The target, the yeast protein AIM7: MSNLYKIGTETRNKIKKFRTSTARTDSIKALSIKIEPKPSYEIIVDEDEQEELDEIEDLSELAEILPDNSPRFVLTAYPTTTKDGFKQTPLVLVYWKPMTVVSQEWKMLYAGALEMIREECGTFKLIEVSSGLEDDSDVEELREQLENC

The starting design, a 77-residue minibinder: HSPEERAEAKAIYDKLLPIMDARQEELDEVKEKMKEVRKSGGEGAEEKMARLRKAMKRVKAVLKFIFLLMEPYKASQ

Computed backbone of the complex, before any changes:
Amino acid sequence: MSNLYKIGTETRNKIKKFRTSTARTDSIKALSIKIEPKPSYEIIVDEDEQEELDEIEDLSELAEILPDNSPRFVLTAYPTTTKDGFKQTPLVLVYWKPMTVVSQEWKMLYAGALEMIREECGTFKLIEVSSGLEDDSDVEELREQLENC
Amino acid sequence: HSPEERAEAKAIYDKLLPIMDARQEELDEVKEKMKEVRKSGGEGAEEKMARLRKAMKRVKAVLKFIFLLMEPYKASQ
């Protein structure tokens, strides 16, 4: 199979740094990964979105920052406490694909890259978000899914 | 679908598309204002963010409604 997508060294390094820097975070951390349009189809961190994402404290802020008309892969470190009282910060890949994404081509492009991104991020857990986190119940559903990882 | 059905679907789609685009521009503007408030902070930032969050919720609801209205007519294209 030809290599349609490209993940450069810079992106791989950013993912690696994210994994190590968030291992013991006390707050939610998120890394927004996007696919550049043709011809490159390069997989990169969205630096503009990242400026705001670096400062979030709550899941609802994802909806304020992430686009409604494009998907994203959001590598998420979410601090949780186990039933035994132990604190963990599992890494989860949040596949952001709100229903307001119009482009079928973009939907297919992201779906085709999903396994490559999961491998690069080293994440076992995947949560799909199609709601756009429009209301509090959407956010509560995502929080529950993150806590039950 | 008949040529008449396709022409009707296209006409409706063409009317709804600019309305959807205008709401997307409004949403982008609200999100940009949120970014500015987050950067500057300061007194009243929480109240400004609360108002912007209400505006964002309202625009997103309208966008979702327009998207659902357009869905049947997309399949006819």

The site on AIM7 had two characters. One side was strongly acidic, with D48, E51, E52, E61 and E64 in helices and D68 in a loop. The other offered a more hydrophobic loop running from M99 to V102, with E134 nearby. The starting binder laid two helices across both, meeting the acids with K31, K35, R38, K39, R53 and K60, and the loop with M20, K64, F67 and L68.

All structures and binding effects here were computed, and none has been checked by experiment. Each variant was built on the best design up to that point, the template, and compared with it. Substitutions always refer to the binder.

The predicted affinity conferred by L27I+F67W trailed that of the template. In the first helix, L27 had rested against the target's D68, which isoleucine only grazed. In the second, F67 had covered the target's M99, T100 and V102, whereas tryptophan kept to M99 and hydrogen-bonded to its backbone. Farther off, binder K35 and R38 lost salt bridges to D48 and E61. The larger ring may have fitted the loop poorly, though L27I could share the blame.

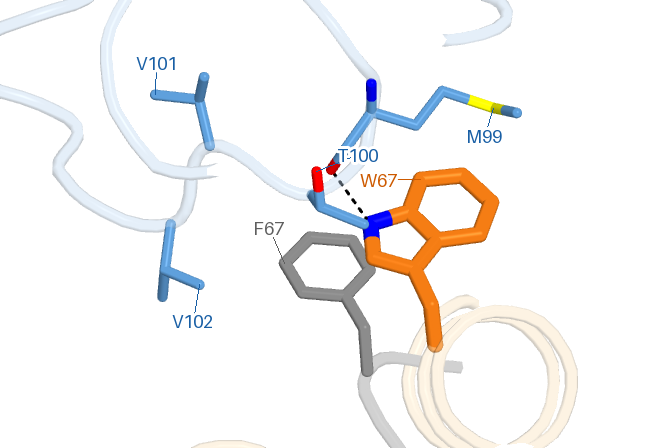
F67W beside target residues M99 to V102, with the old side chain in gray, the new one in orange and the target's residues in blue. In every panel, a dashed line is a polar contact in that particular model; the text counts only contacts that most of the models share.

What happened to modeled binding with K31V+M34E was that it fell sharply. K31 had hydrogen-bonded to the target backbone at A63 and L66 and paired with D68, while M34, a turn along the first helix, lay against E64. Valine met only N69, the glutamate found no lasting partner, and the binder shifted its pose. A short side chain in place of a long one and a new negative charge facing an acidic surface were both plausible causes.

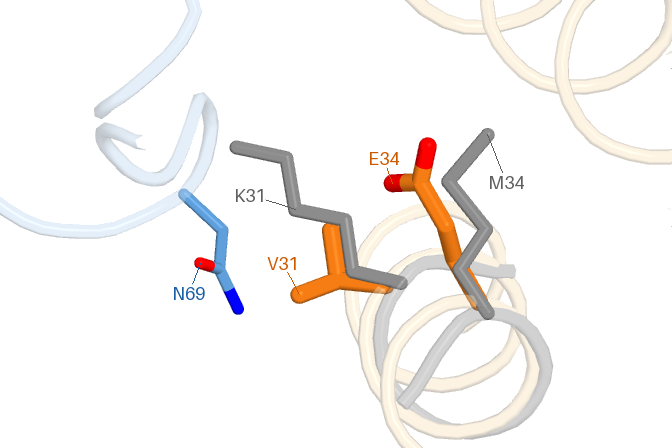
K31V+M34E near the target's N69, with the old binder laid onto the new pose.

The prediction for M20D+K64H was that it left binding about unchanged. Aspartate touched the target's V102 as methionine had. Histidine gave up the lysine's salt bridge to E134 and merely brushed that residue, M99 and T100. Neither original side chain seemed essential, although new contacts from binder Q24 to D68 and N69 may have offset a loss.

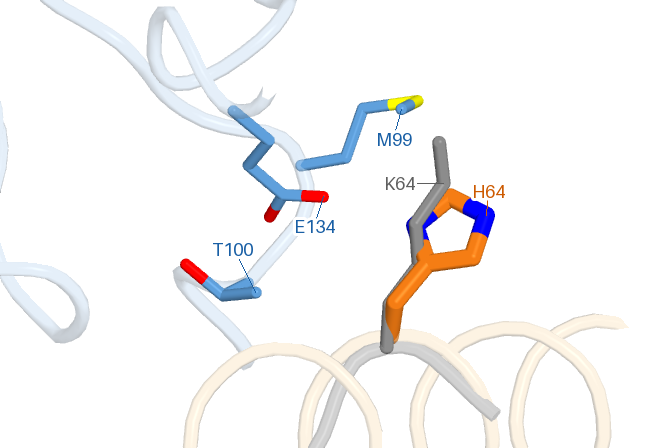
K64H with the target's M99, T100 and E134.

L63I+S76A was likely an improvement. L63, in the second helix, had made no consistent contact, but isoleucine settled against the target's T100. Its branch sits closer to the backbone, which may have suited the threonine's small surface. Position 76, in the binder's tail, stayed clear of the target either way, so L63I was the likelier contributor, though it was not tested alone. Both substitutions entered the template.

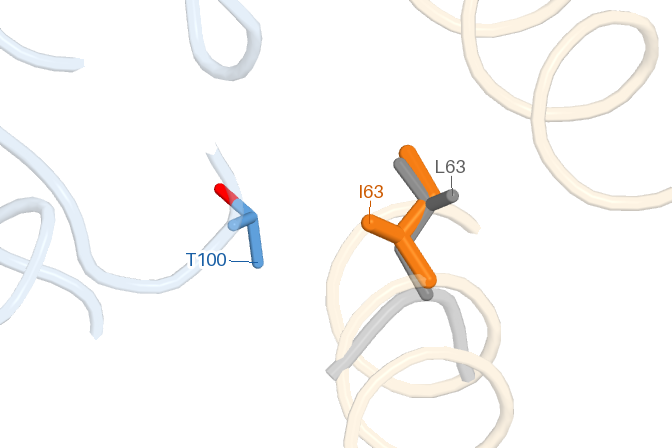
L63I beside the target's T100.

In the model, K31M rendered the binder no more or less sticky toward the target. Methionine lost the lysine's backbone hydrogen bonds and its salt bridge to D68, but lay along the target's E64 and I65. A long, flexible side chain apparently could trade polar contacts for nonpolar ones here. The lysine stayed.

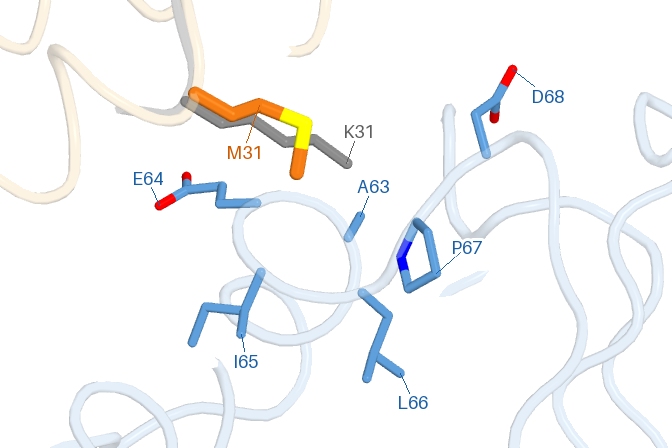
K31M with target residues A63 to D68.

The computed affinity conferred by L17I+R53H fell far short of the template's. Position 17 only skimmed the target's V102 with either side chain. R53, in the second helix, had formed a salt bridge with the target's E64, and the shorter, mostly neutral histidine made a hydrogen bond instead. Binder K31 also lost its bond to the A63 backbone. Removing a positive charge from this acidic patch was the more obvious explanation, but an effect of L17I could not be excluded.

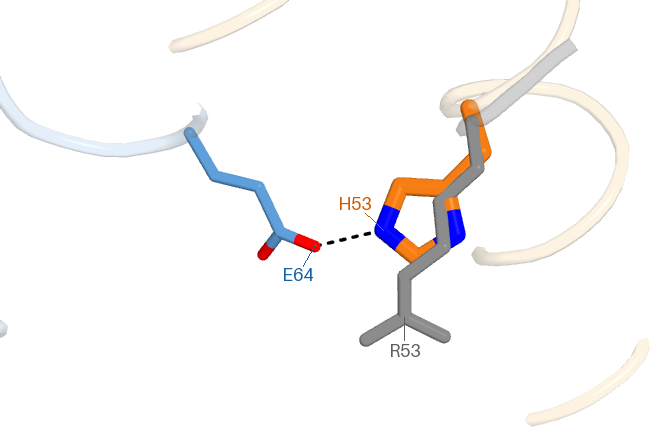
R53H facing the target's E64.

With Y13W+M20Y, predicted binding went up. Both positions lie in the first helix. Y13 had hardly reached the target's V102, and tryptophan now pressed against it. M20 had no persistent contact in this template, whereas tyrosine met N69 and V102 and hydrogen-bonded to the backbone of T100. Large aromatics probably helped by spanning the distance to the loop, with the tyrosine hydroxyl adding a polar anchor. The pair was carried forward, with no way to divide the credit.

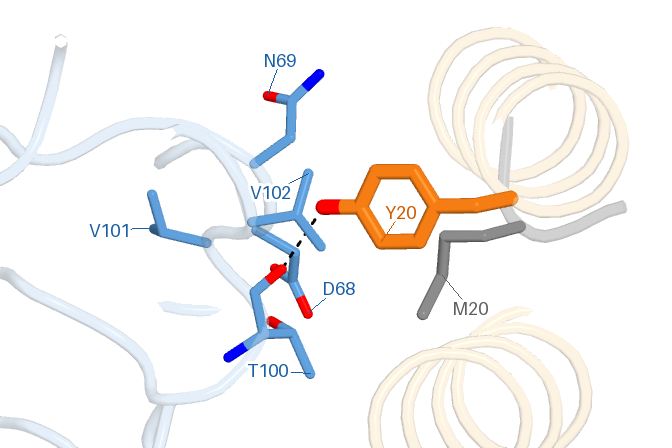
M20Y with the target's D68, N69 and T100 to V102.

My reading of the prediction is that R38F+K39R weakened binding greatly. R38, late in the first helix, had formed salt bridges to the target's E52 and E64, while phenylalanine could only lean against E52 and E55. Arginine at 39 gained bridges to D48 and E51, but binder K35 lost its own to E51. A nonpolar ring likely suited this cluster of carboxylates badly, and extra ion pairs next door did not rescue the variant.

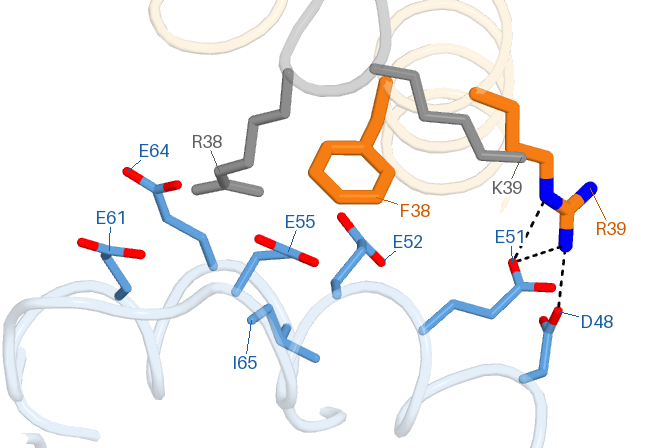
R38F+K39R among the target's D48, E51, E52, E55 and E64.

F67A was likely a step forward. Phenylalanine had touched the target's M99, T100 and V102, and alanine touched only T100. Yet other binder residues gained contacts: Q24 hydrogen-bonded to the backbone of D68, L68 met M99, and K74 reached Q104. Removing the ring may have let the binder sit more snugly against the loop, which would also fit the earlier result with tryptophan. This substitution came alone, so the credit was its own, and it joined the template.

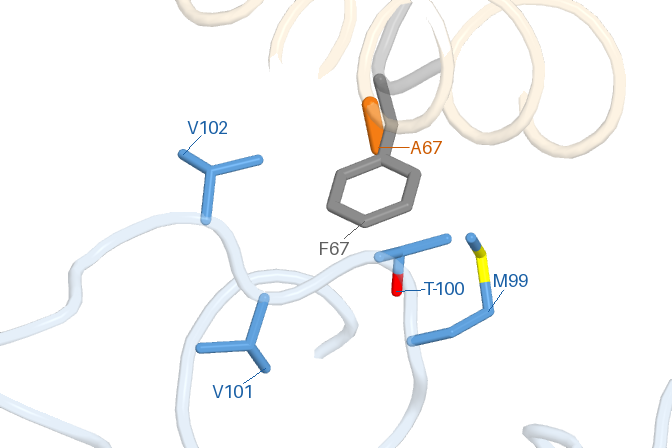
F67A beside target residues M99 to V102.

As modeled, M56K made the binder less sticky toward the target. M56, in the second helix, had nestled against the target's E64. Lysine might seem a natural partner for glutamate, but it formed no salt bridge and only grazed A63 and E64. Binder K31 lost contact with E64, and K60 lost its hydrogen bond to the A63 backbone. This spot seemed to need nonpolar contact, perhaps because R53 and K60 already supplied charge nearby.

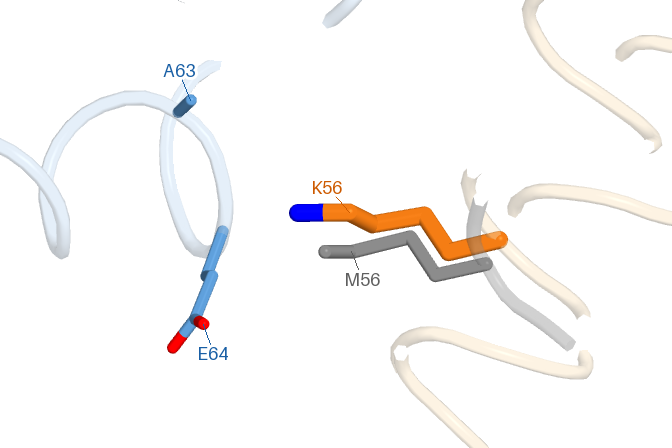
M56K with the target's A63 and E64.

The affinity expected from Q24I+E25A roughly equaled that of the template. Q24, midway along the first helix, had touched the target's D68 and N69 and hydrogen-bonded to the D68 backbone. Isoleucine kept only N69, and position 25 stayed off the interface. The glutamine's hydrogen bond therefore looked dispensable, at least in this pairing.

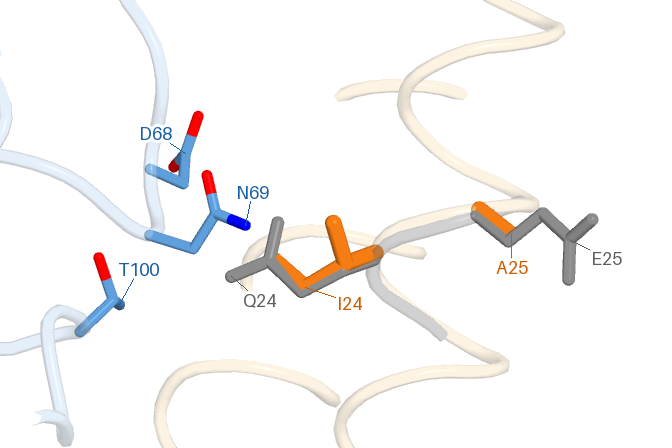
Q24I+E25A near the target's D68, N69 and T100.

With K31M+K64L, computed binding stayed put. Methionine again exchanged polar contacts at the target's L66 and D68 for a place along E64 and I65. Leucine dropped the salt bridge to E134 but kept M99 and added T100, while binder L68 lost touch with M99. At both positions, nonpolar contact seemed to make up for the missing charge.

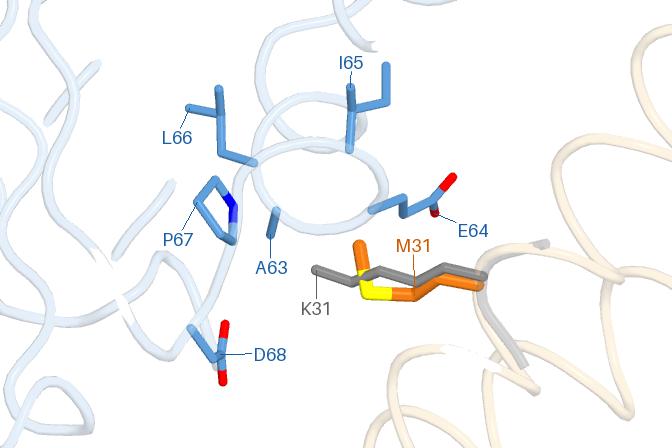
K31M alongside the target's A63 to D68.

The best guess from the model was that K64L+A75D made no real difference to binding. Leucine again lay against the target's M99 and T100, and binder K60 took over the salt bridge to E134, which may have cushioned the loss. Position 75, in the tail, had no regular contact as alanine or aspartate.

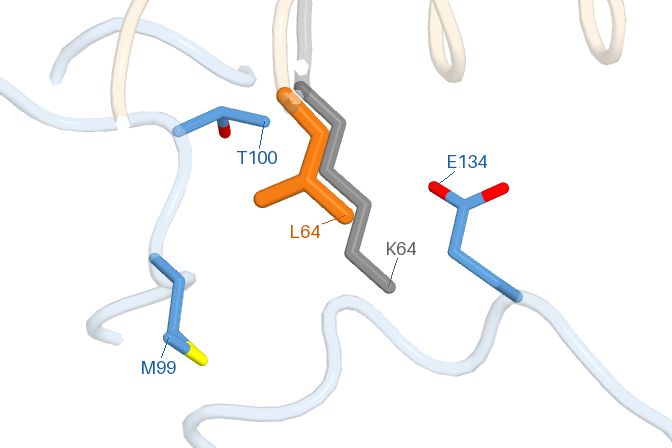
K64L with the target's M99, T100 and E134.

K31M+G44N was likely a wash. Methionine took its familiar place along the target's E64 and I65, and position 44, in the loop between the binder's helices, remained away from the target. Binder Q24 and K60 also lost their polar links to D68, with little apparent cost.

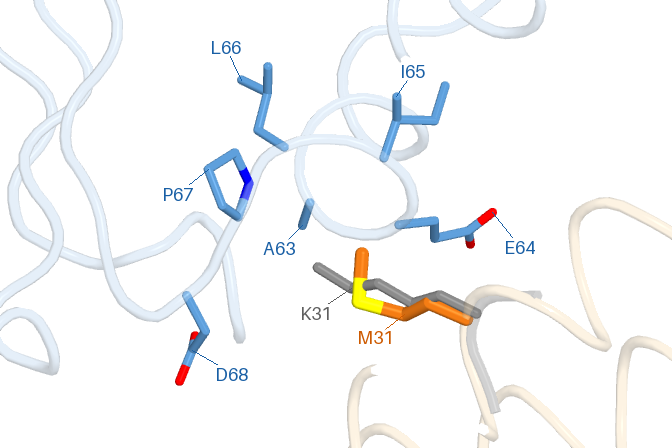
K31M next to target residues A63 to D68.

In the prediction, Y20L+A67F left the binder far less sticky toward the target. Leucine could not replace the tyrosine's hydrogen bond to the T100 backbone and scarcely reached V102. Phenylalanine regained M99 and V102, but binder Q24 lost D68, M70 lost V102, and K74 came close to the like-charged K107 of the target. Restoring the ring reversed a substitution that had helped on its own, so it probably explained part of the drop, and losing the tyrosine may have deepened it.

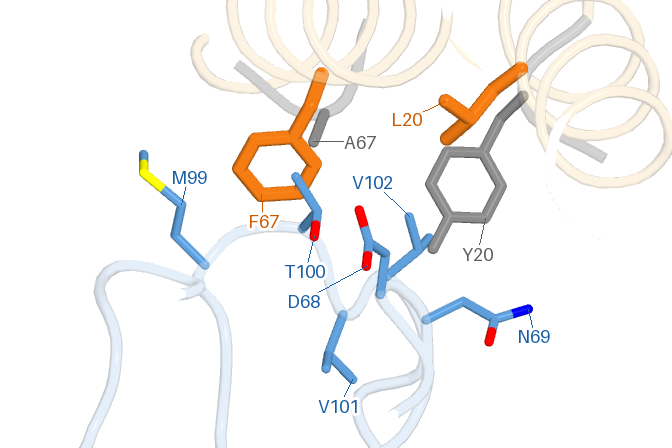
Y20L+A67F with the target's D68, N69 and M99 to V102.

The modeled affinity conferred by K64L alone about matched the template's. The salt bridge to the target's E134 again gave way to added contact with T100, and binder K60 moved up against E134. In line with the histidine variant, position 64 did not appear to need a charge.

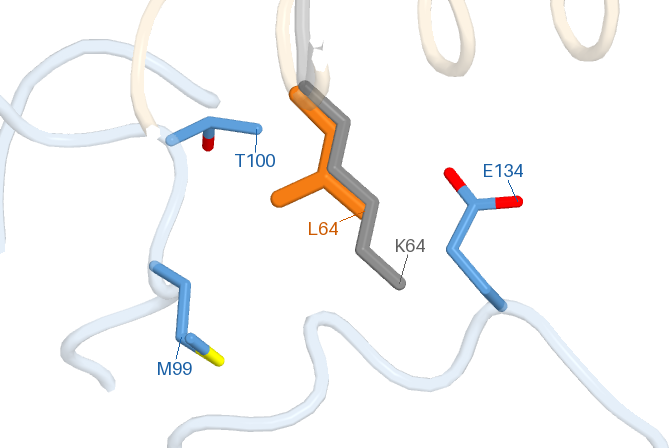
K64L beside the target's M99, T100 and E134.

With K31M alone on this template, predicted binding held steady. The L66 hydrogen bond and D68 salt bridge gave way to contact with the target's I65, and binder Q24 lost its backbone hydrogen bond. Methionine's repeated neutrality suggested that the earlier fall with K31V+M34E owed more to valine's shape or the added glutamate than to the missing lysine charge.

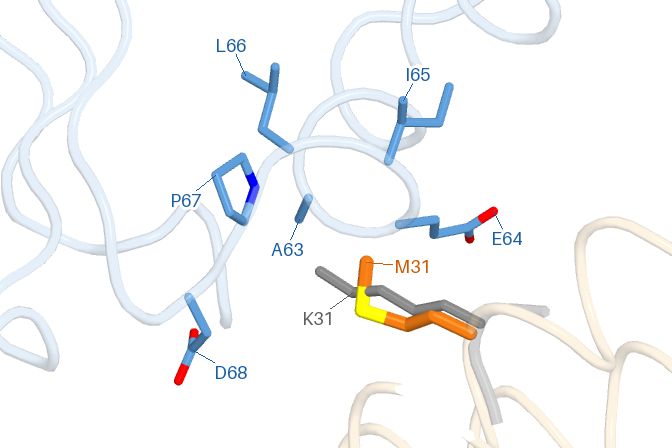
K31M against the target's A63 to D68 stretch.

The best design overall carried Y13W+M20Y+L63I+F67A+S76A. It was predicted to bind far better than the starting design, with a confidently modeled interface.

Its sequence: HSPEERAEAKAIWDKLLPIYDARQEELDEVKEKMKEVRKSGGEGAEEKMARLRKAMKRVKAVIKFIALLMEPYKAAQ

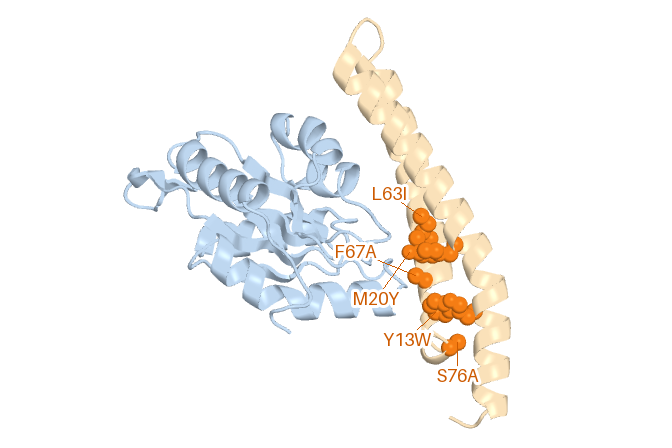
The whole final complex, with the target in pale blue, the binder in pale orange and the side chains that differ from the start as orange spheres.

On the acidic side of AIM7, the predictions favored long, positively charged binder side chains: arginine at 38 for the target's E52 and E64, and at 53 for E64, with K35 and K60 pairing with D48, E51 and D68. They also favored methionines at 34 and 56 lying against E64. Of these positions, only 56 was tested alone. Position 31 accepted lysine or methionine.

At the target's M99 to V102 loop, the predictions favored large aromatics at binder positions 13 and 20, ideally with a hydrogen bond to the T100 backbone, together with isoleucine at 63 and a small alanine at 67. Position 64 was tolerant. They argued against a bulky ring at 67 or lysine at 56 and, less directly, against a short side chain at 31, an acid at 34, or giving up either arginine.